# Side-chain changes in a minibinder against a Stenotrophomonas STAS/SEC14 protein

The starting design is a 71-residue minibinder that lays a loop and the following helix across its target, a STAS/SEC14 domain-containing protein from Stenotrophomonas. Nothing here was measured in an assay: the structures and all effects on binding are a model's predictions.

Target sequence: MGLVINEAVVLRAVFHGAVDAHQIRYWLDRVQALIDAHRPFYFVASTAPGATFCDDYRALQAVWYKQYKAAFRRYCRGLVRIASDAADQQRLDTPALHAAWAVPYFVTADAGAGMRWIGEHLEQADAH

Starting binder sequence: GVLSLEEVLEILADGRLEEAFDEAEKFIERKREQNPDPPDYSQLLDDVEEIRESGIGAEEALRKILEAFRQ

Predicted complex (target, then binder):
């Protein structure tokens, strides 16, 4: 075969300021829509310094993940966390979090490195 | 309170499986509470619940989750 085309959606989420329950449900709904459409994706997330999260965000995520964990792990080809600094990177880049997500997981303070990492993974999916 | 990682692993190695699950959940919940933004360990708590309910390979599966916190 002389041509291979690989494609995937990249969702980029920036959490900043006061993040409320509606915003948490909104980003979960966007991921769910890709899952429901059977579309592979990469998820790129960052949390700005000073961002706060509503009291019930963990419960909202937990309920969603309980329902969609297997499908998330099937369609998410990679999760990139853009860290704000080295301390944030150390907090996010742990073996426990690699295990928790159970998808390819990359933490970097450099958004450019994150996009290069995605490109490399898209090429690897191509190598079959 | 919450037992240390090594204490939970000892309970598991002793074959006290239900007690190991109870203590593992407390340990992971504490880790979740110590993170004020979403790096969220809810996925691991759900994984632990599923392992407990299935029962198949439960000791080794739980050990694998707990050992991720050691590394």
């Amino acid at each position: 075969m002389g041509l291979v085309i690989n494609e995937a959606v990249v969702l980029r989420a920036v959490f900043h300021g006061a993040v409320d329950a509606h915003q948490i449900r909104y980003w979960l709904d966007r991921v769910q829509a890709l899952i429901d459409a059977h579309r592979p994706f990469y998820f790129v997330a960052s949390t700005a310094p000073g961002a706060t999260f509503c009291d019930d965000y963990r419960a909202l995520q937990a309920v969603w993940y309980k329902q969609y964990k297997a499908a998330f792990r099937r369609y998410c080809r990679g999760l990139v966390r853009i860290a704000s600094d080295a301390a944030d990177q150390q907090r996010l880049d742990t073996p426990a979090l690699h295990a928790a997500w159970a998808v390819p997981y990359f933490v970097t303070a450099d958004a450019g490195a994150g996009m290069r990492w995605i490109g490399e993974h898209l090429e690897q999916a191509d190598a079959h | 309170g919450v037992l240390s990682l090594e204490e939970v692993l000892e309970i598991l190695a002793d074959g006290r499986l239900e007690e190991a699950f109870d203590e593992a959940e407390k340990f992971i919940e504490r880790k979740r509470e110590q993170n004020p933004d979403p790096p969220d360990y809810s996925q691991l708590l759900d994984d632990v619940e599923e392992i407990r309910e299935s029962g198949i390979g439960a000791e080794e599966a739980l050990r694998k989750i707990l050992e991720a916190f050691r590394q």

In the binder's loop, Asp37 and Pro38 sit by the target's Phe53 and Tyr57, while Tyr41 rests on the target's Ala96 and Leu97. The binder's third helix sets Gln43 and Leu44 against the target's Ala100, then presents acidic Asp46, Asp47, Glu49 and Glu50 to a basic target patch of Lys66, Lys69 and Arg73. Each mutant is built on the current lead, meaning the best design so far, and compared with it. All changes are in the binder.

1. Asp37Glu lengthens a loop residue that touches the target's Phe53, makes a backbone hydrogen bond to Tyr57 and forms a salt bridge with Arg91. The mutant ranks worse than the starting design, which stays the lead. The model cannot place it reliably, so its contacts are unknown. Since the charge is preserved, the extra methylene may be the difficulty.

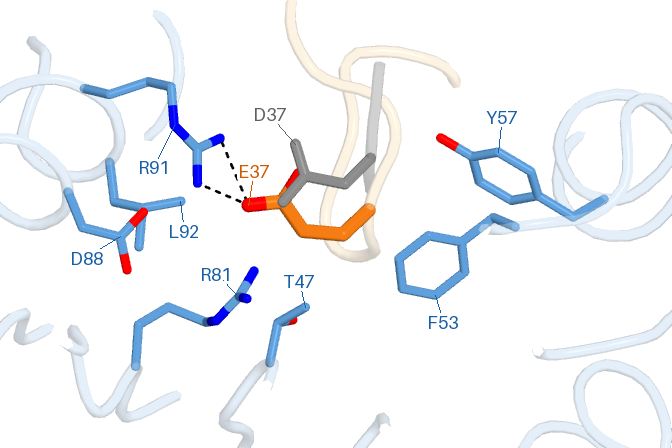
Asp37Glu near the target's Phe53, Tyr57 and Arg91, with the old side chain gray, the new one orange and target residues blue. Dashes in these pictures mark polar contacts in a single prediction; the text follows the consensus of the predictions, so the two can differ.

2. Asp37Gln puts a longer, neutral amide in place of the same partner of the target's Arg91. Predicted binding is weaker, and Asp37 stays. Again no trustworthy arrangement emerges. With both longer side chains losing regardless of charge, aspartate's short reach probably suits this spot.

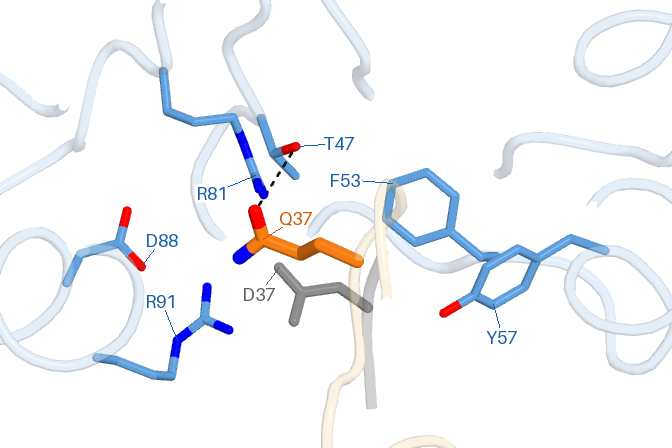
Asp37Gln with the target's Phe53, Tyr57, Arg81 and Arg91.

3. Gln43Met replaces a polar helix residue lying against the target's Tyr65, Ala100 and Trp101. The modelled interaction gets far stronger, and this mutant becomes the current lead. Methionine keeps the target's Tyr65 and Trp101, leaves Ala100, and reaches Lys69, Phe72 and Arg73. Aromatic rings and the hydrocarbon stems of lysine and arginine offer a largely nonpolar surface, which likely suits a flexible thioether better than an amide that must shed water.

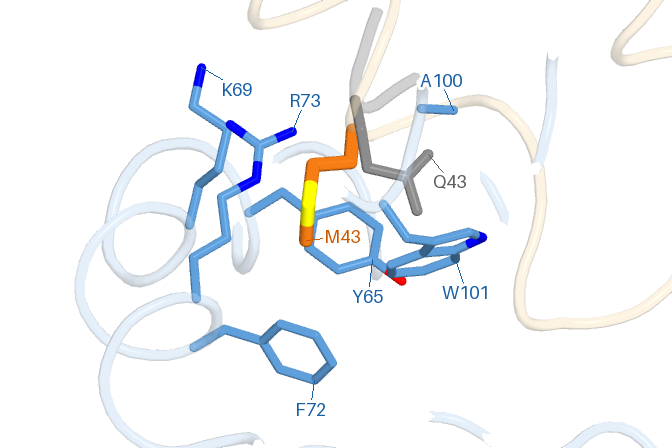
Gln43Met among the target's Tyr65, Lys69, Phe72, Arg73 and Trp101.

4. Pro39Gln alters a loop residue that contacts the target's Phe43, Leu79, Arg81 and Trp101, with a backbone hydrogen bond to Arg81. It ranks better and is carried forward alongside Met43. Glutamine retains most of those contacts, trading the target's Phe43 for Ala45, and the binder's neighbouring Pro38 gains a backbone hydrogen bond to the target's Gln61. Removing proline's ring may let the loop settle more comfortably.

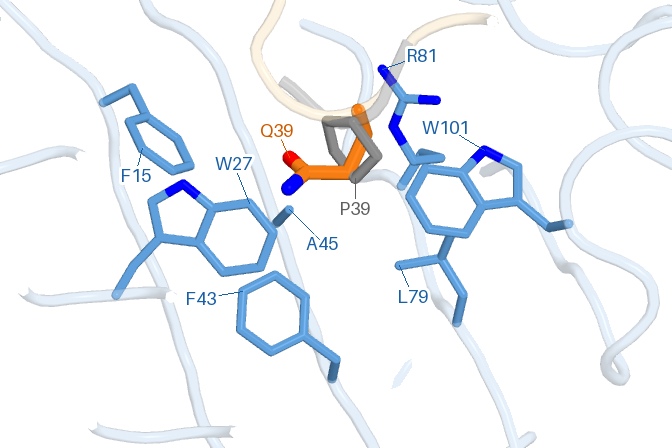
Pro39Gln beside the target's Phe43, Ala45, Leu79, Arg81 and Trp101.

5. Met43Asn puts a short amide where methionine meets the target's Tyr65, Lys69, Phe72, Arg73 and Trp101. This change is expected to hurt, so the lead keeps Met43. Asparagine hydrogen-bonds to the backbone of the target's Ala100 but loses Phe72, Arg73 and Trp101. The new polar bond apparently cannot repay the lost packing.

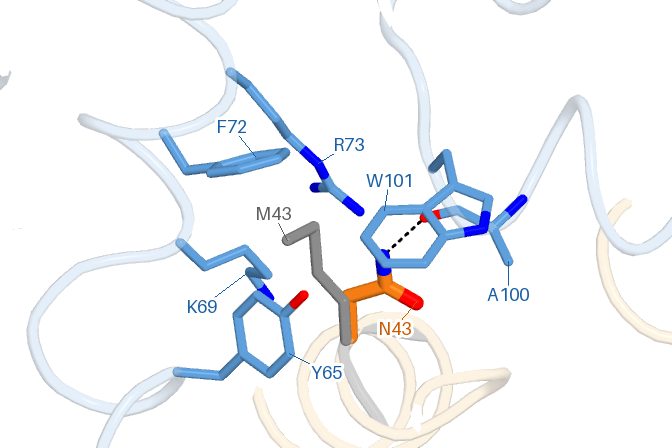
Met43Asn with the target's Tyr65, Phe72, Ala100 and Trp101.

6. Glu49Gln removes the charge from a helix residue that forms a salt bridge with the target's Lys66. The ranking is essentially unchanged, and the lead stands. Glutamine hydrogen-bonds to the same lysine, and the charge at this position seems to contribute little.

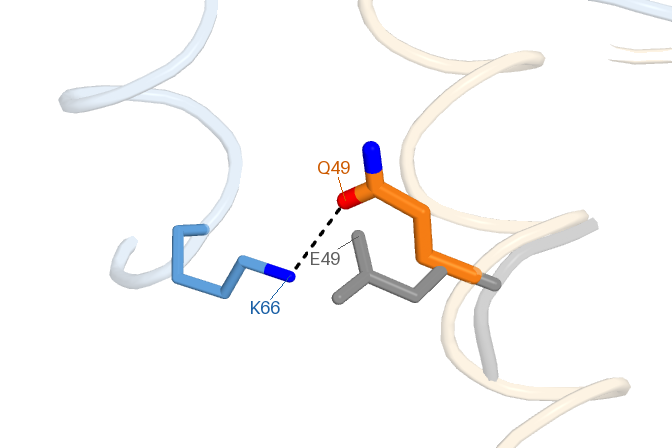
Glu49Gln opposite the target's Lys66.

7. Asp46Leu substitutes a hydrophobic side chain for an acid paired with the target's Lys66 and Lys69. Predicted binding stays about the same, and the change is not kept. Leucine lies against both lysines and the target's Tyr65, so nonpolar contact may make up for whatever the salt bridges supply.

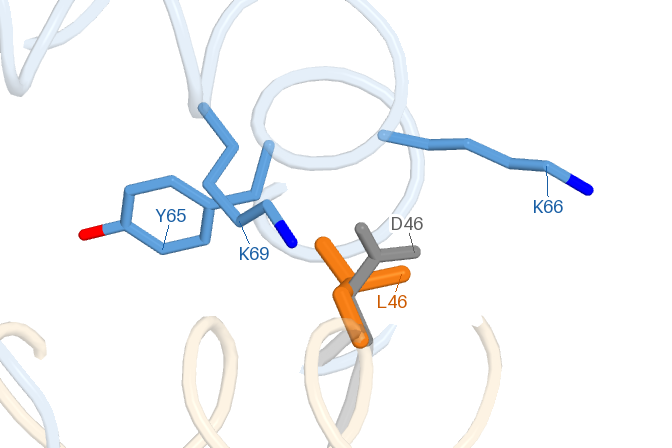
Asp46Leu by the target's Tyr65, Lys66 and Lys69.

8. Asp46Ser exchanges that same acid, bridging the target's Lys66 and Lys69, for a small hydroxyl side chain. The mutant ranks level with the current lead, which retains Asp46. Serine touches the target's Lys69 and hydrogen-bonds to it. Since acidic, hydrophobic and small polar residues all fare alike, this position looks permissive.

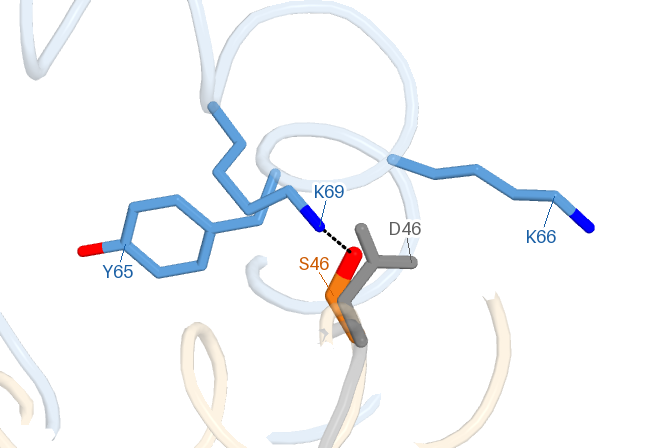
Asp46Ser with the target's Tyr65, Lys66 and Lys69.

9. Tyr41Arg swaps the loop's aromatic ring, which rests on the target's Ala96 and Leu97, for a long cationic side chain. Predicted binding is far weaker, and Tyr41 remains. The model finds no dependable placement for this mutant, leaving no new contacts to interpret. Plausibly this nonpolar patch favors a broad ring and accommodates a charge poorly.

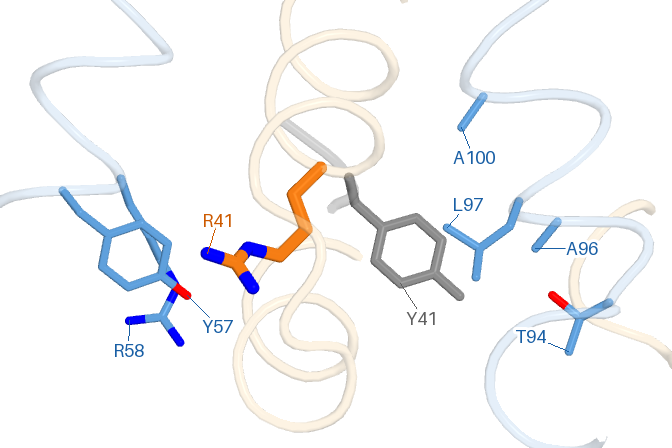
Tyr41Arg, laid onto the earlier design's pose, near the target's Ala96, Leu97 and Ala100.

10. Asn35Asp adds a negative charge to a loop residue that, in the current lead, hydrogen-bonds to the target's Arg91. The modelled interaction holds steady, and Asn35 is retained. The new aspartate forms a salt bridge with that arginine, as does the binder's Asp40, but the binder's Asp37 loses its own. The loop may simply be redistributing its charge pairs.

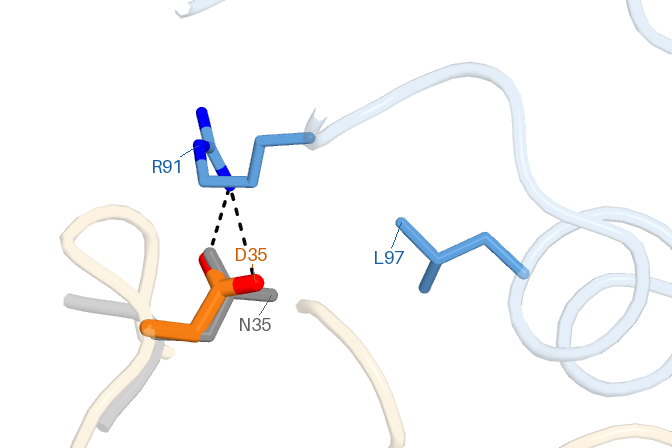
Asn35Asp near the target's Arg91 and Leu97.

11. Asp47Gln neutralizes and lengthens a helix residue that forms salt bridges with the target's Lys69 and Arg73. The mutant ranks far lower and is set aside. Glutamine offers only a hydrogen bond to that arginine, and back in the loop the binder's Asp37 loses its bonds to the target's Tyr57 and Arg91. A short acid between the two basic residues probably helps seat the whole binder, although this change does not separate charge from length.

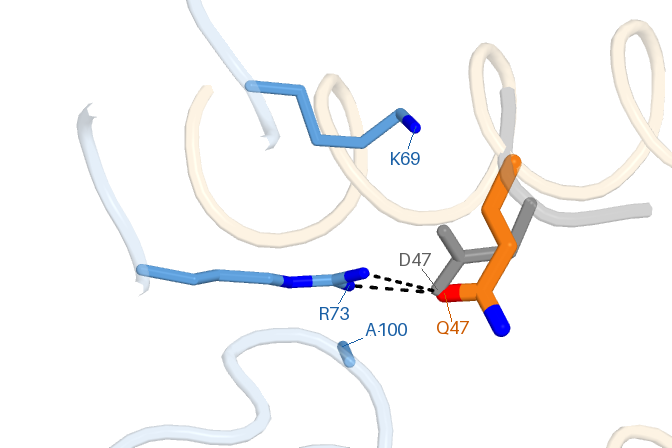
Asp47Gln facing the target's Lys69 and Arg73.

12. Met43Glu brings an acid to the site where methionine contacts the target's Tyr65, Phe72 and Trp101, along with basic Lys69 and Arg73. The modelled interaction gets much weaker, so Met43 stays. Glutamate makes a salt bridge with the target's Arg73 but no longer touches Phe72. The cost of stripping water from a carboxylate among aromatic rings likely outweighs that pairing.

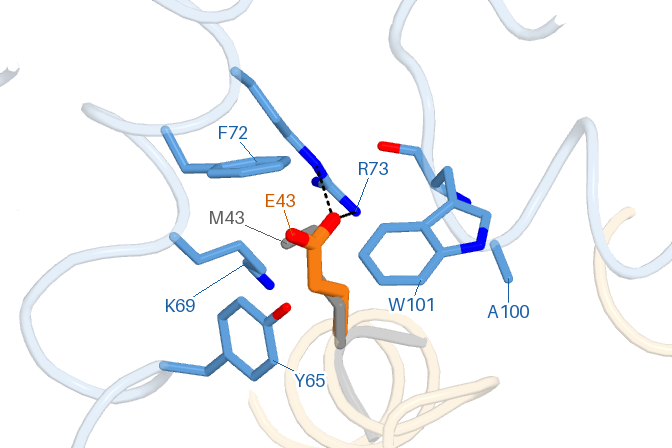
Met43Glu among the target's Tyr65, Lys69, Phe72, Arg73 and Trp101.

13. Leu44Met replaces a branched helix residue touching the target's Ala100 with a longer, unbranched one. The change is expected to help, and it joins Gln39 and Met43 in the current lead. Methionine keeps the target's Ala100 and extends to Ala99. Its reach and flexibility probably let it cover more of the shallow surface these alanines form.

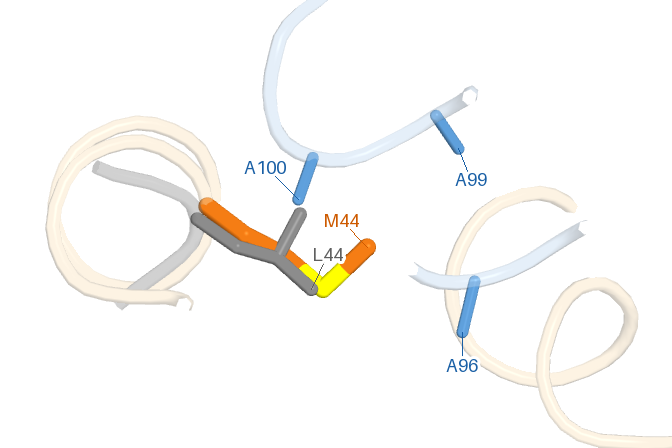
Leu44Met beside the target's Ala96, Ala99 and Ala100.

14. Gln39Gly removes the side chain of a residue that now contacts the target's Phe43, Ala45 and Trp101 and makes a backbone hydrogen bond to Arg81. It ranks about the same, leaving the lead as it is. Glycine makes just a backbone hydrogen bond to the target's Gln61. This suggests that the earlier gain owes more to losing proline than to adding glutamine.

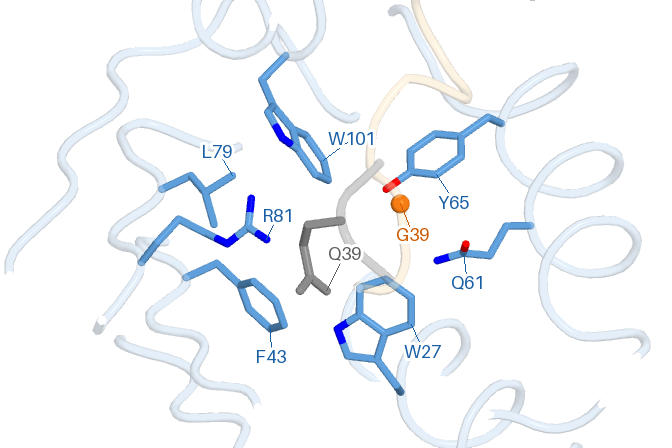
Gln39Gly with the target's Phe43, Gln61, Arg81 and Trp101.

15. Gln39Tyr introduces a large ring where glutamine meets the target's Phe43, Ala45 and Trp101. There is no clear shift in predicted binding, and Gln39 stays. Tyrosine contacts the target's Phe15, Phe53, Tyr57, Arg81 and Trp101, and hydrogen-bonds to Thr47 and Arg81. These extensive contacts do not explain the flat result, a reminder that a fuller interface need not rank higher.

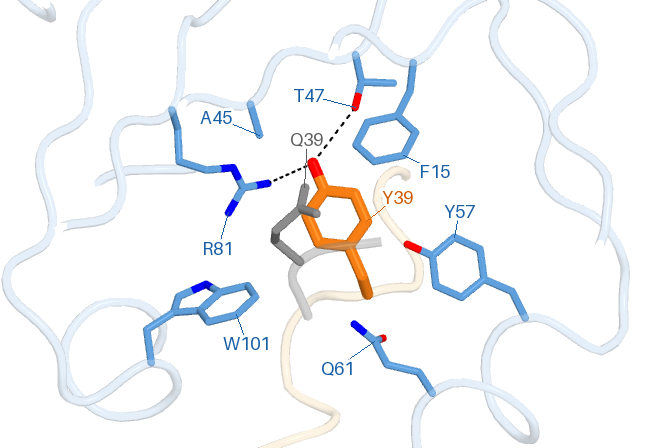
Gln39Tyr among the target's Phe15, Thr47, Tyr57, Arg81 and Trp101.

16. Glu49Arg reverses the charge of the residue paired with the target's Lys66. The mutant ranks on a par with the current lead and is not adopted. Arginine finds no lasting partner on the target, and the binder's Asp46 also loses its salt bridge to that lysine. Together with the earlier changes at positions 46 and 49, this implies that pairing with the target's Lys66 matters little.

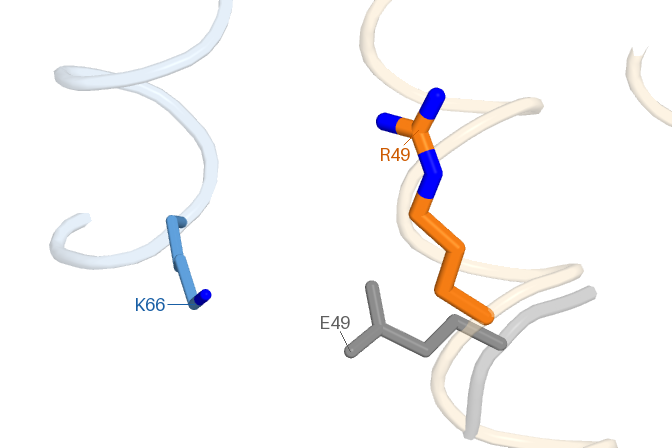
Glu49Arg and the target's Lys66.

17. Ser42Val puts a branched, nonpolar side chain at the start of the third helix, where serine touches the target's Tyr65. The change is expected neither to help nor to hurt, and Ser42 remains. Valine adds contact with the target's Ala62, a gain that may be too small to matter or offset by valine's modest taste for helices.

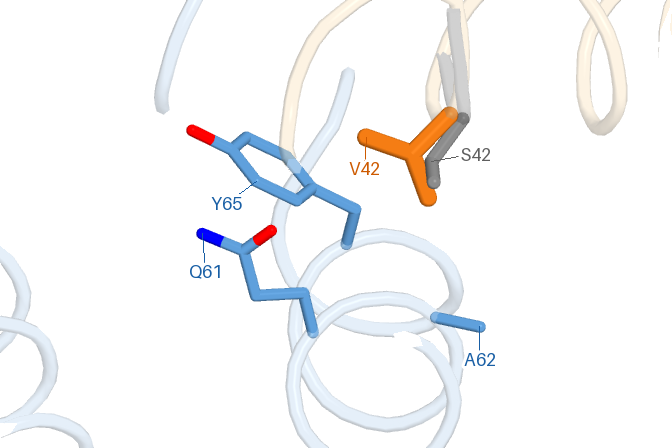
Ser42Val near the target's Gln61, Ala62 and Tyr65.

The best design overall is mutant 13, which carries Pro39Gln, Gln43Met and Leu44Met. It ranks far better than the starting design, and the model is confident of its interface.

Final binder sequence: GVLSLEEVLEILADGRLEEAFDEAEKFIERKREQNPDPQDYSMMLDDVEEIRESGIGAEEALRKILEAFRQ

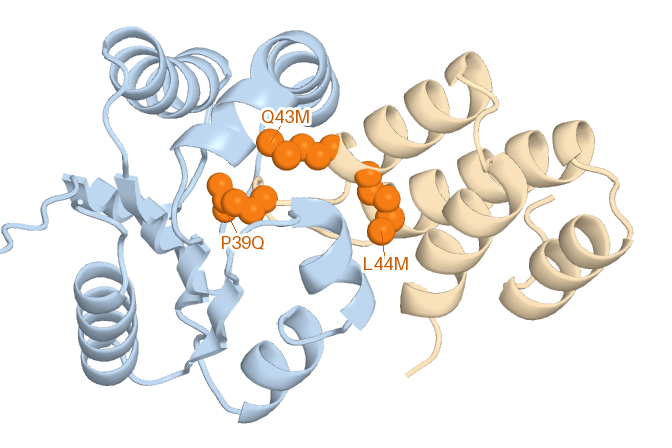
The final complex, with the target pale blue, the binder pale orange and side chains that differ from the start shown as orange spheres.

Against this target, the predictions favor nonpolar contacts flanked by well-placed short acids. Binder position 43 does best with a long, flexible hydrophobic side chain, here methionine, against the target's Tyr65, Phe72 and Trp101. Methionine is also preferred to leucine at position 44, over the target's Ala99 and Ala100. The binder's Tyr41 is worth keeping on the target's Ala96 and Leu97, as are aspartates at position 47, between the target's Lys69 and Arg73, and at position 37, which in the final design pairs with the target's Arg81 and Arg91.

The predictions disfavor amides or an acid at binder position 43, arginine at 41, glutamine at 47, longer side chains at 37 and proline at 39. Otherwise position 39 accepts side chains as different as glycine and tyrosine, and positions 35, 42, 46 and 49 tolerate the single changes tried, making them the likeliest places to vary the binder without weakening predicted binding.